Fitting a helical minibinder to Cas2

The starting design is a 75-residue minibinder with three helices, set against the CRISPR-associated endonuclease Cas2 from Candidatus Yanofskybacteria. Its third helix lies across a largely hydrophobic patch, with the other two touching the target on either side. All structures here are models, and each effect on binding is computed rather than measured.

Target sequence: MSAKNEFIIKFIKTIIATGKDMYFIWQSQPLYYKGVHVSGPEYRRRIDVGLSNLQHRKIIKKLPNGKFKFTRKGKEWFRGSLLKHYRSIGIKWDKKWRVAIFDIPQEMHSKRNRLRLKLRSLGFYMIQKSVFVFPYPCEEELAQYCGSIKVGDYVNILIADSLGFIEGEVKKYYDL

Starting binder: SAELAREIEELYRISLEIYEQAPPEQRPTLREGAERSYRTLQRLAAAARSPEGEEEVRQRARLSAIFSAALALDD

Backbone model:
Amino acid sequence: MSAKNEFIIKFIKTIIATGKDMYFIWQSQPLYYKGVHVSGPEYRRRIDVGLSNLQHRKIIKKLPNGKFKFTRKGKEWFRGSLLKHYRSIGIKWDKKWRVAIFDIPQEMHSKRNRLRLKLRSLGFYMIQKSVFVFPYPCEEELAQYCGSIKVGDYVNILIADSLGFIEGEVKKYYDL
Amino acid sequence: SAELAREIEELYRISLEIYEQAPPEQRPTLREGAERSYRTLQRLAAAARSPEGEEEVRQRARLSAIFSAALALDD
Repeated sequence: MSAKNEFIIKFIKTIIATGKDMYFIWQSQPLYYKGVHVSGPEYRRRIDVGLSNLQHRKIIKKLPNGKFKFTRKGKEWFRGSLLKHYRSIGIKWDKKWRVAIFDIPQEMHSKRNRLRLKLRSLGFYMIQKSVFVFPYPCEEELAQYCGSIKVGDYVNILIADSLGFIEGEVKKYYDL
Repeated sequence: SAELAREIEELYRISLEIYEQAPPEQRPTLREGAERSYRTLQRLAAAARSPEGEEEVRQRARLSAIFSAALALDD
């Protein structure tokens, strides 16, 4: 598995473990729980079961050197699980919508398409081709991304108390 | 609390590791954003006066980390 893919798996498990999920943290973390060392076969078995499950679901692939990498299906699985991960934090919805709107010039159409794909992969709900909504705070992270691909001047994030006619549909999508 | 501050710092270090794998031209902007988020979250954590306030900051930090992981996934 490449260093990038191995790192992403560690990151997911760290976030999930601190967010009350059942995943275990690999390597580099202390093996203590309430001052008692936790180690040995049970720790390895739990990791092995988790990795075997992900392999069986074709989310990761074991390489000949014993390392793992995300498959293309695995990357799609991670994106499809994002709503579940957001919910696992236990964050309460503040009843406000973050509405990303953009008007990117036609000569920058590849960046516009890239932004659309990224918004969908982050779990935004598309209202129109250039209007996307999200229920949770994301303004700073999205602004950072837009700046990093040089479209920040064309993207605004508005706060709305209601989405009007479509709100019921969007609440259903987010299970709100 | 010291536990919350440690969690925020750990999440920040992880974000930096993820962003080192982004295209080189994106890294400076992503790093600056991660640092800004880290400083804001630490300030909010230090200013929290109640367990409820601390929990709110913790939830915000975890949301930011998950969102940042999703931003990096296709790099």

On the binder's third helix, Phe67 sits among the target's Tyr86, Leu122, Phe124, Phe134, Cys138 and Glu141, while binder Leu71 lies against target Lys118 and Tyr145. The first helix meets the target's Phe7 and Phe11, and the second reaches its Glu140 and Ser148. Substitutions always refer to the binder, and each mutant is compared with the reference, the best design up to that point.

L63Q/I66L/A70H comes out ahead in the prediction and becomes the reference. On the third helix, binder Ala70 touched only target Leu82, whereas histidine also reaches Phe78 and Arg79 and hydrogen-bonds to Ser81 and the backbone of Phe78 and Leu82. Binder Gln63 adds a backbone hydrogen bond to target Tyr86, and Leu66 keeps the isoleucine's neighbors. The new polar bonds plausibly help, though the three effects cannot be separated.

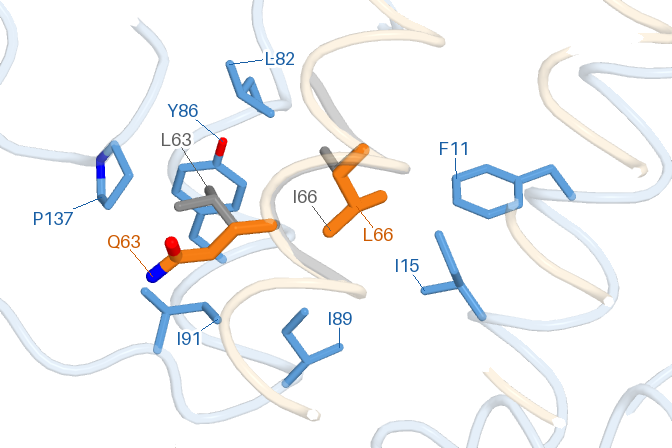
I66L and L63Q near target Leu82, Tyr86 and Ile89, with old side chains gray, new ones orange and target residues blue. In every panel, a dashed line is a polar contact in that particular model; the text counts only contacts that most of the models share.

I14L/I18F/S37Q is computed to be favorable and is carried forward. On the binder's second helix, Ser37 only grazed target Glu140, while the longer glutamine rests against it and hydrogen-bonds to Glu141. Binder Arg60 also gains a salt bridge to that glutamate. On the first helix, position 14 trades target Phe11 for Lys13, and position 18 remains peripheral. Better pairing with the acidic patch may explain the gain.

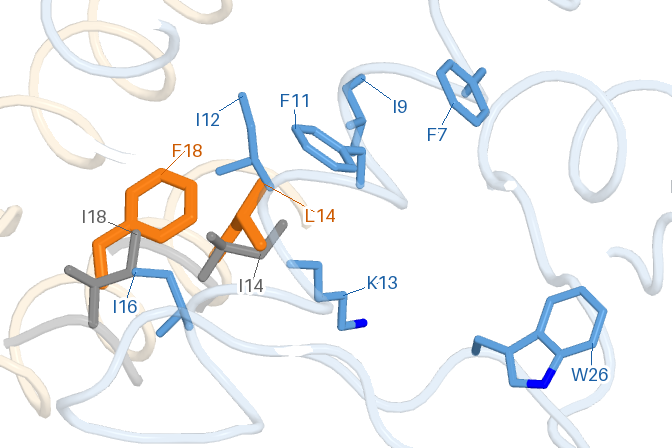
I14L and I18F near target Phe7, Phe11, Ile12 and Lys13.

Q21E comes out ahead in the prediction and joins the reference. The glutamine, on the binder's first helix, merely brushed target Gly19 and Lys20. With the binder repositioned, the glutamate lies against target Phe7 and forms a salt bridge with Lys10, which binder Glu17 and Phe18 now contact too. The added negative charge seems to help settle this helix around the lysine.

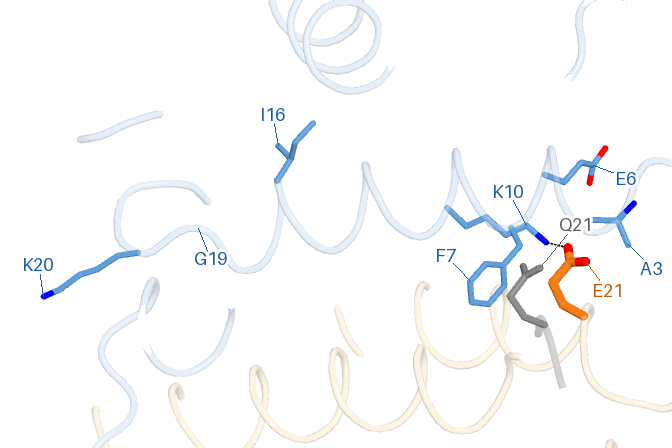
Q21E near target Phe7, Lys10, Gly19 and Lys20.

E17Y/F67H/H70N is computed to be strongly unfavorable, so the reference stays. The model cannot place this binder reliably, leaving no new contacts to interpret. The substitutions remove the binder's glutamate beside target Lys10, its phenylalanine in the hydrophobic pocket and its histidine at target Ser81. Any of these could matter.

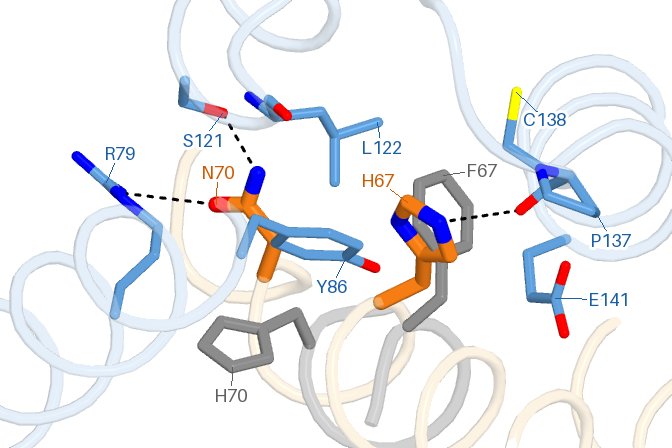
F67H and H70N near target Arg79, Tyr86, Leu122 and Cys138.

A69I falls behind in the prediction and is dropped. The alanine on the binder's third helix sat just within reach of target Phe7, Phe11 and Phe78. Isoleucine makes firmer contact with Phe78, but binder Phe18 loses target Lys10 and Thr14. Extra bulk here may disturb the seating of the first helix.

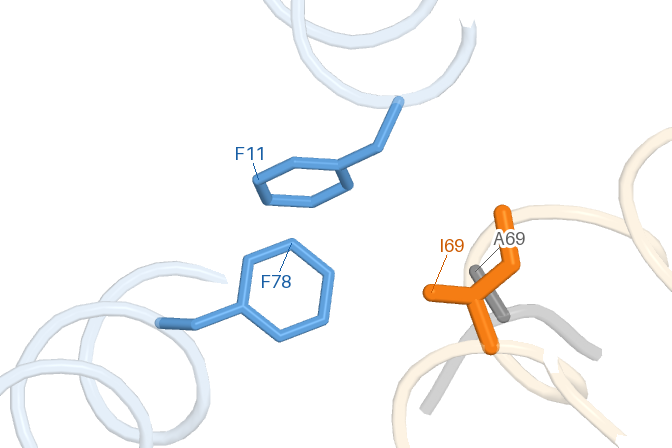
A69I near target Phe11 and Phe78.

R36Y is also computed to be unfavorable, and is set aside. This second-helix position is marginal either way: arginine skims target Gln144, and tyrosine skims Glu140. Farther off, binder Glu17 exchanges its close contact with target Lys10 for a salt bridge. The local contacts do not explain the decline.

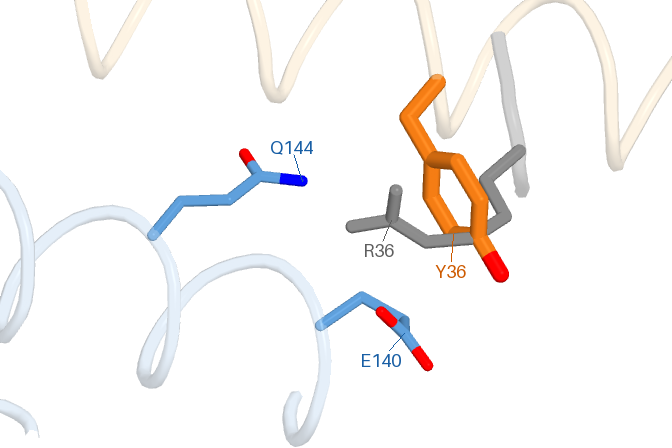
R36Y near target Glu140 and Gln144.

With E21Q/Q26E/L73M, the prediction puts the mutant far behind, and it is discarded. The binder moves, and its position 21 gives up the salt bridge to target Lys10. On the second helix, Glu26 lacks the hydrogen bonds that glutamine made to target Arg114 and Ser148. Binder Met73, in the tail, keeps leucine's contacts with target Phe70 and Phe78. The lost polar bonds are plausible causes, though neither site is tested alone here.

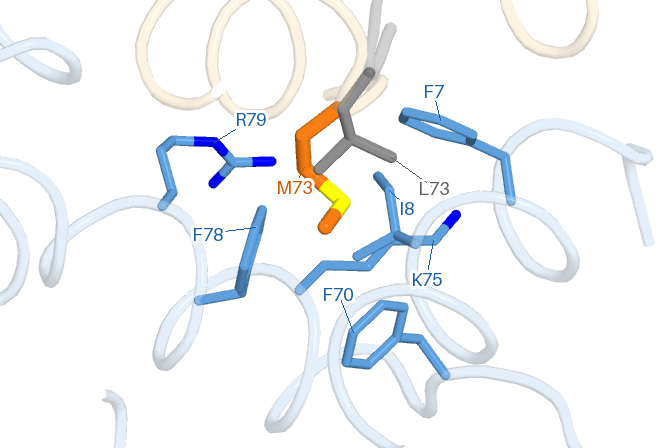
L73M near target Phe7, Ile8, Phe70 and Phe78.

E17P/Q59D/R62L comes out behind in the prediction and is not kept. On the third helix, binder Asp59 still touches target Ile91, and Leu62 keeps Ile89 but swaps Thr18 for Ile8. Binder Pro17 has no lasting contact where glutamate held target Lys10, and its neighbor Phe18 loses target Phe7, Lys10 and Phe11. Proline cannot donate a backbone hydrogen bond, so it may unsettle the first helix.

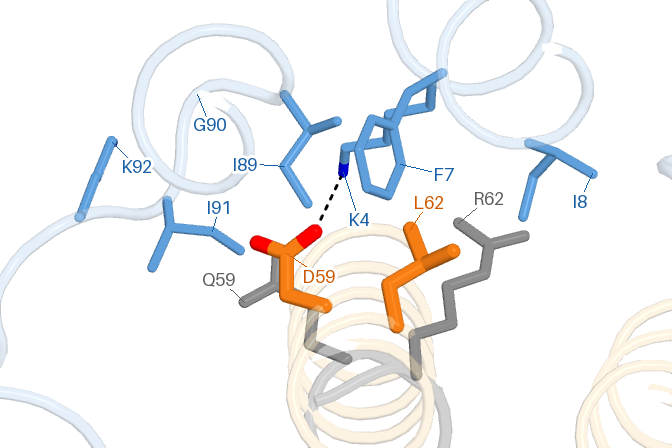
R62L and Q59D near target Ile8, Ile89 and Ile91.

For L14F/Q26E/F67Q, the computed effect is strongly unfavorable, and the reference holds. No dependable bound arrangement emerges. Putting polar glutamine in place of the binder's pocket-filling Phe67 is a likely cost. However, the mutant also replaces the binder's hydrogen-bonding Gln26 and enlarges its Leu14, which lay against target Lys13 and Thr14.

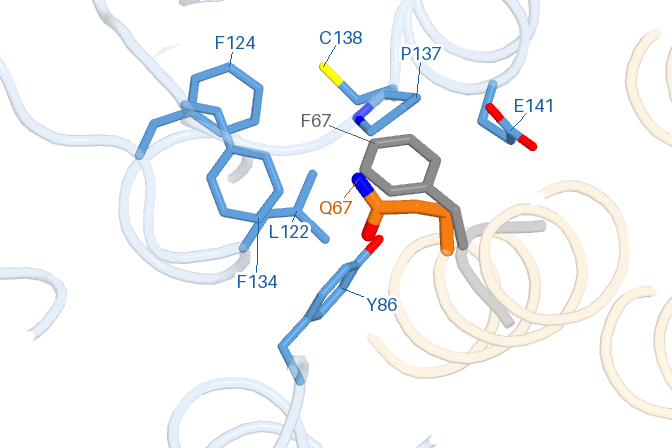
F67Q near target Leu122, Phe124, Phe134 and Cys138.

H70L lands far behind in the prediction and is rejected. Leucine still touches target Phe78 and Leu82, but its side chain cannot reproduce histidine's hydrogen bonds to their backbone or to Ser81. The binder also shifts. As a lone substitution, this shows that histidine is much preferred to leucine here, probably because the site offers polar partners along with hydrophobic surface.

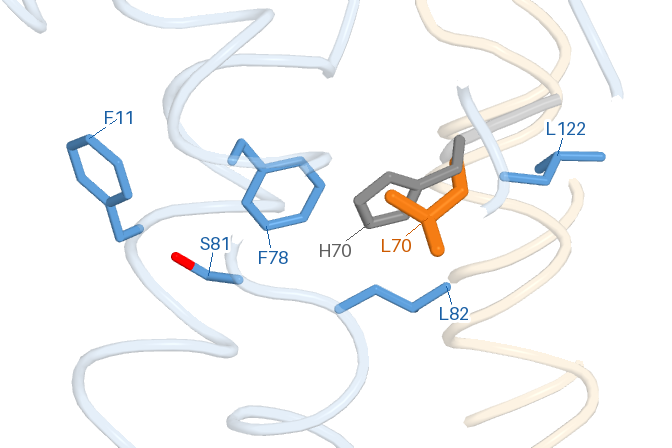
H70L near target Phe78, Ser81 and Leu82.

E17D/G33N/R62K is computed to be highly unfavorable and goes no further. The binder's shorter Asp17 scarcely reaches target Lys10, and its Lys62 keeps target Ile89 but loses Thr18. Binder Asn33 presses against target Gln144, which glycine only approached. As the binder moves, its Glu20 loses a salt bridge to target Lys10 and its Gln26 a hydrogen bond to Arg114. Preserving charge is evidently not enough in this combination.

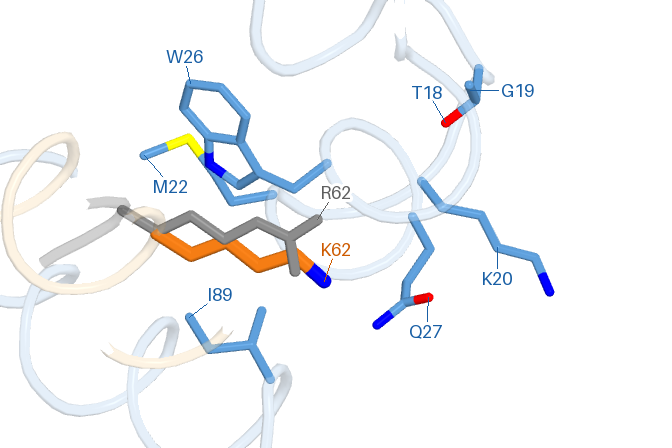
R62K near target Thr18, Trp26 and Ile89.

L14I/F67M/H70L comes out far behind in the prediction, leaving the reference in place. Binder Ile14 loses the leucine's hold on target Lys13 and Thr14. Binder Met67 retains target Phe134, Cys138 and Glu141 but no longer reaches Leu82, Leu122 or Phe124. Position 70 again loses its hydrogen bonds, and since H70L was so costly alone, the methionine's share is uncertain.

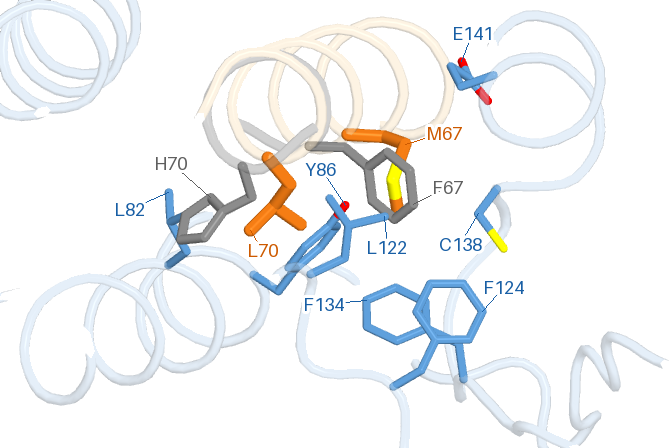
F67M and H70L near target Leu82, Leu122, Phe124 and Phe134.

The prediction for L14E/L30F/R60Q is strongly unfavorable, and the mutant is dropped. Binder Glu14 leaves target Lys13 and Thr14 and only grazes Phe7 and Lys10. Binder Phe30 touches target Ser148 just as leucine did. Neutral Gln60 loses the arginine's contact with target Pro137 and its salt bridge to Glu141. Weakening two separate parts of the interface could account for the result.

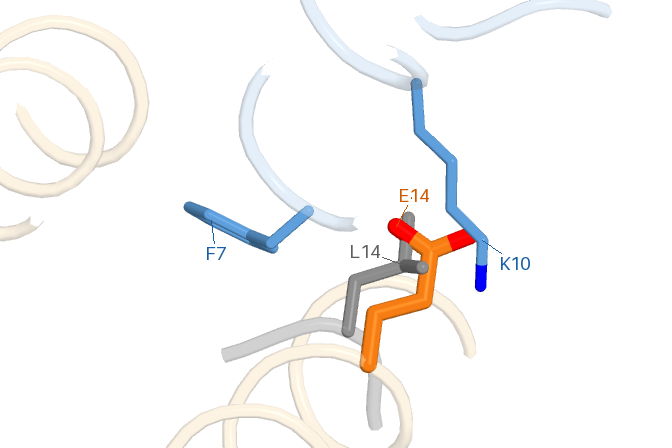
L14E near target Phe7 and Lys10, with the old binder overlaid on the new pose.

E7N/A34P/F67L trails far behind in the prediction and is not adopted. Binder Asn7 and Pro34, at formerly peripheral positions, pick up target Trp26 and Gln144. Binder Leu67, however, loses target Leu82, Phe124 and Phe134. Leucine may be too small for the pocket, although a proline inside the second helix could also do harm.

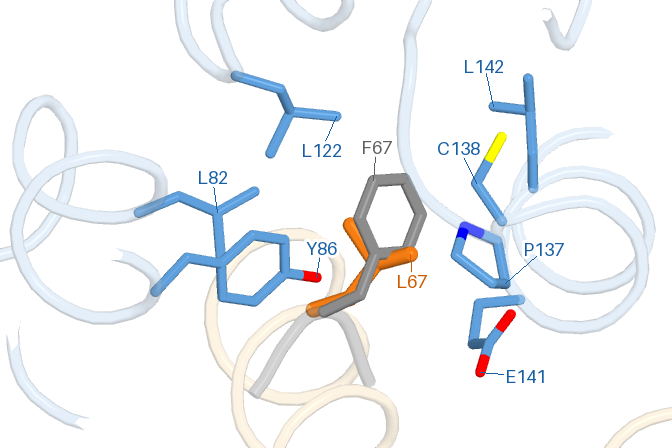
F67L near target Leu82, Leu122, Cys138 and Glu141.

E10D/L66I/L73M comes out about level in the prediction, so the reference is retained. Binder position 10 stays on the fringe. Binder Ile66 keeps target Thr18, His85 and Tyr86 while adding Leu82, and Met73 reproduces the leucine's contacts. These positions appear to tolerate similar side chains.

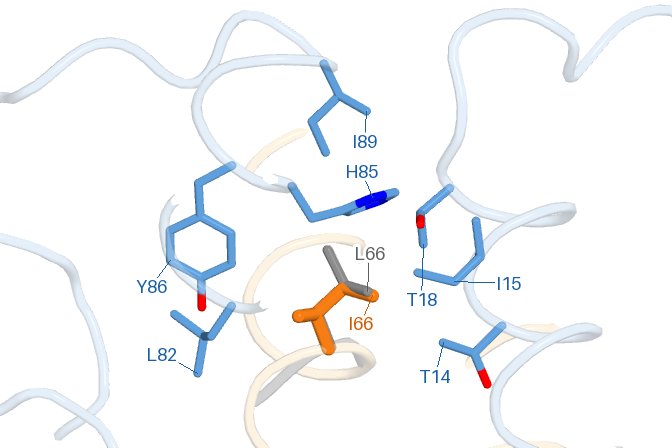
L66I near target Thr18, Leu82, His85 and Tyr86.

E10R/E21Q/F67W is computed to be roughly neutral and does not replace the reference. Binder Trp67 keeps all of phenylalanine's pocket contacts and adds a hydrogen bond to target Tyr86, while binder Arg10 reaches target Tyr32. Binder Gln21 loses the salt bridge to target Lys10. The pocket seems to accept a larger aromatic, and gains may be offsetting losses.

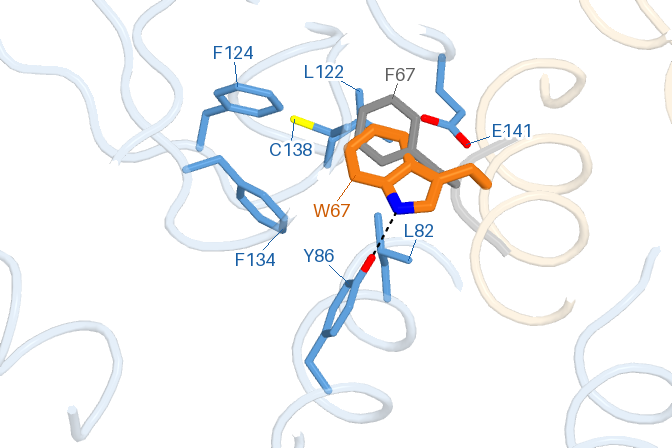
F67W near target Tyr86, Leu122, Phe124 and Phe134.

H70F comes out behind in the prediction and is not kept. The phenyl ring spreads across target Phe78, Arg79, Ser81, Leu82 and His85, but histidine's hydrogen bonds vanish and the binder shifts. The setback is smaller than with leucine, suggesting that broader contact partly compensates for the missing bonds.

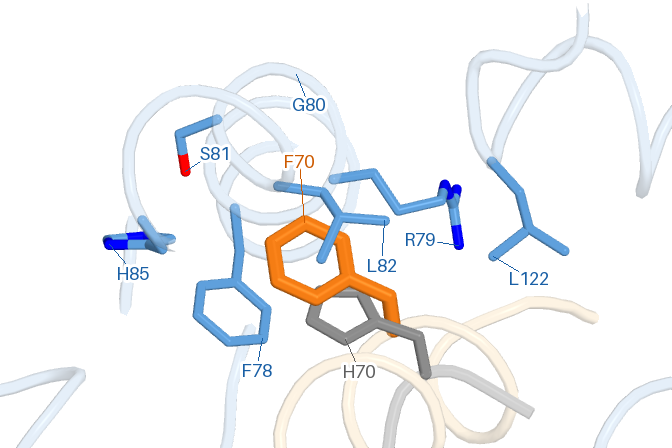
H70F near target Phe78, Ser81, Leu82 and His85.

The best design overall carries I14L/I18F/Q21E/S37Q/L63Q/I66L/A70H. It comes out far ahead of the start in the prediction, and its interface is modelled with confidence.

Final binder: SAELAREIEELYRLSLEFYEEAPPEQRPTLREGAERQYRTLQRLAAAARSPEGEEEVRQRARQSALFSAHLALDD

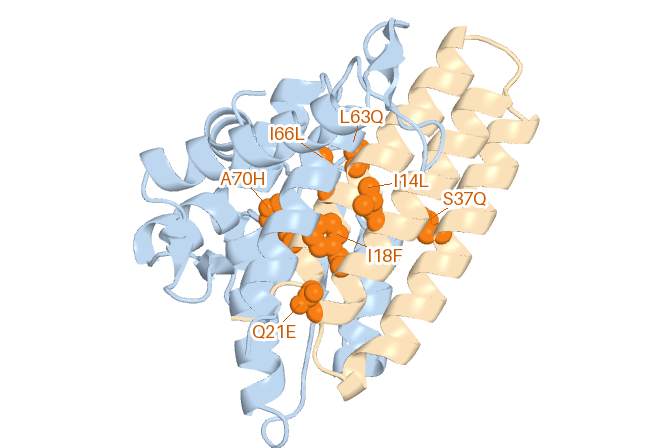
The whole final complex, with the target pale blue, the binder pale orange and side chains that differ from the start as orange spheres.

The predictions favor a binder anchored by its third helix. Position 67 suits a large aromatic, phenylalanine or apparently tryptophan, in the pocket lined by target Leu122, Phe124 and Phe134. Position 70 suits histidine, which combines ring contact with hydrogen bonds around target Phe78, Ser81 and Leu82. Hydrophobic side chains at binder positions 66, 71 and 73 complete this core.

Around it, the models favor binder glutamates at 17, 20 and 21 facing target Lys10, with Leu14 and Phe18 alongside. They also favor binder Gln37 and Arg60 facing target Glu141, and binder Gln26 facing target Arg114 and Ser148. Of these flanking choices, only Glu21 is supported by a lone substitution. The predictions argue against leucine or phenylalanine at 70, isoleucine at 69 and tyrosine at 36. Smaller residues at 67 and prolines within the helices also look risky, though both appear only alongside other substitutions.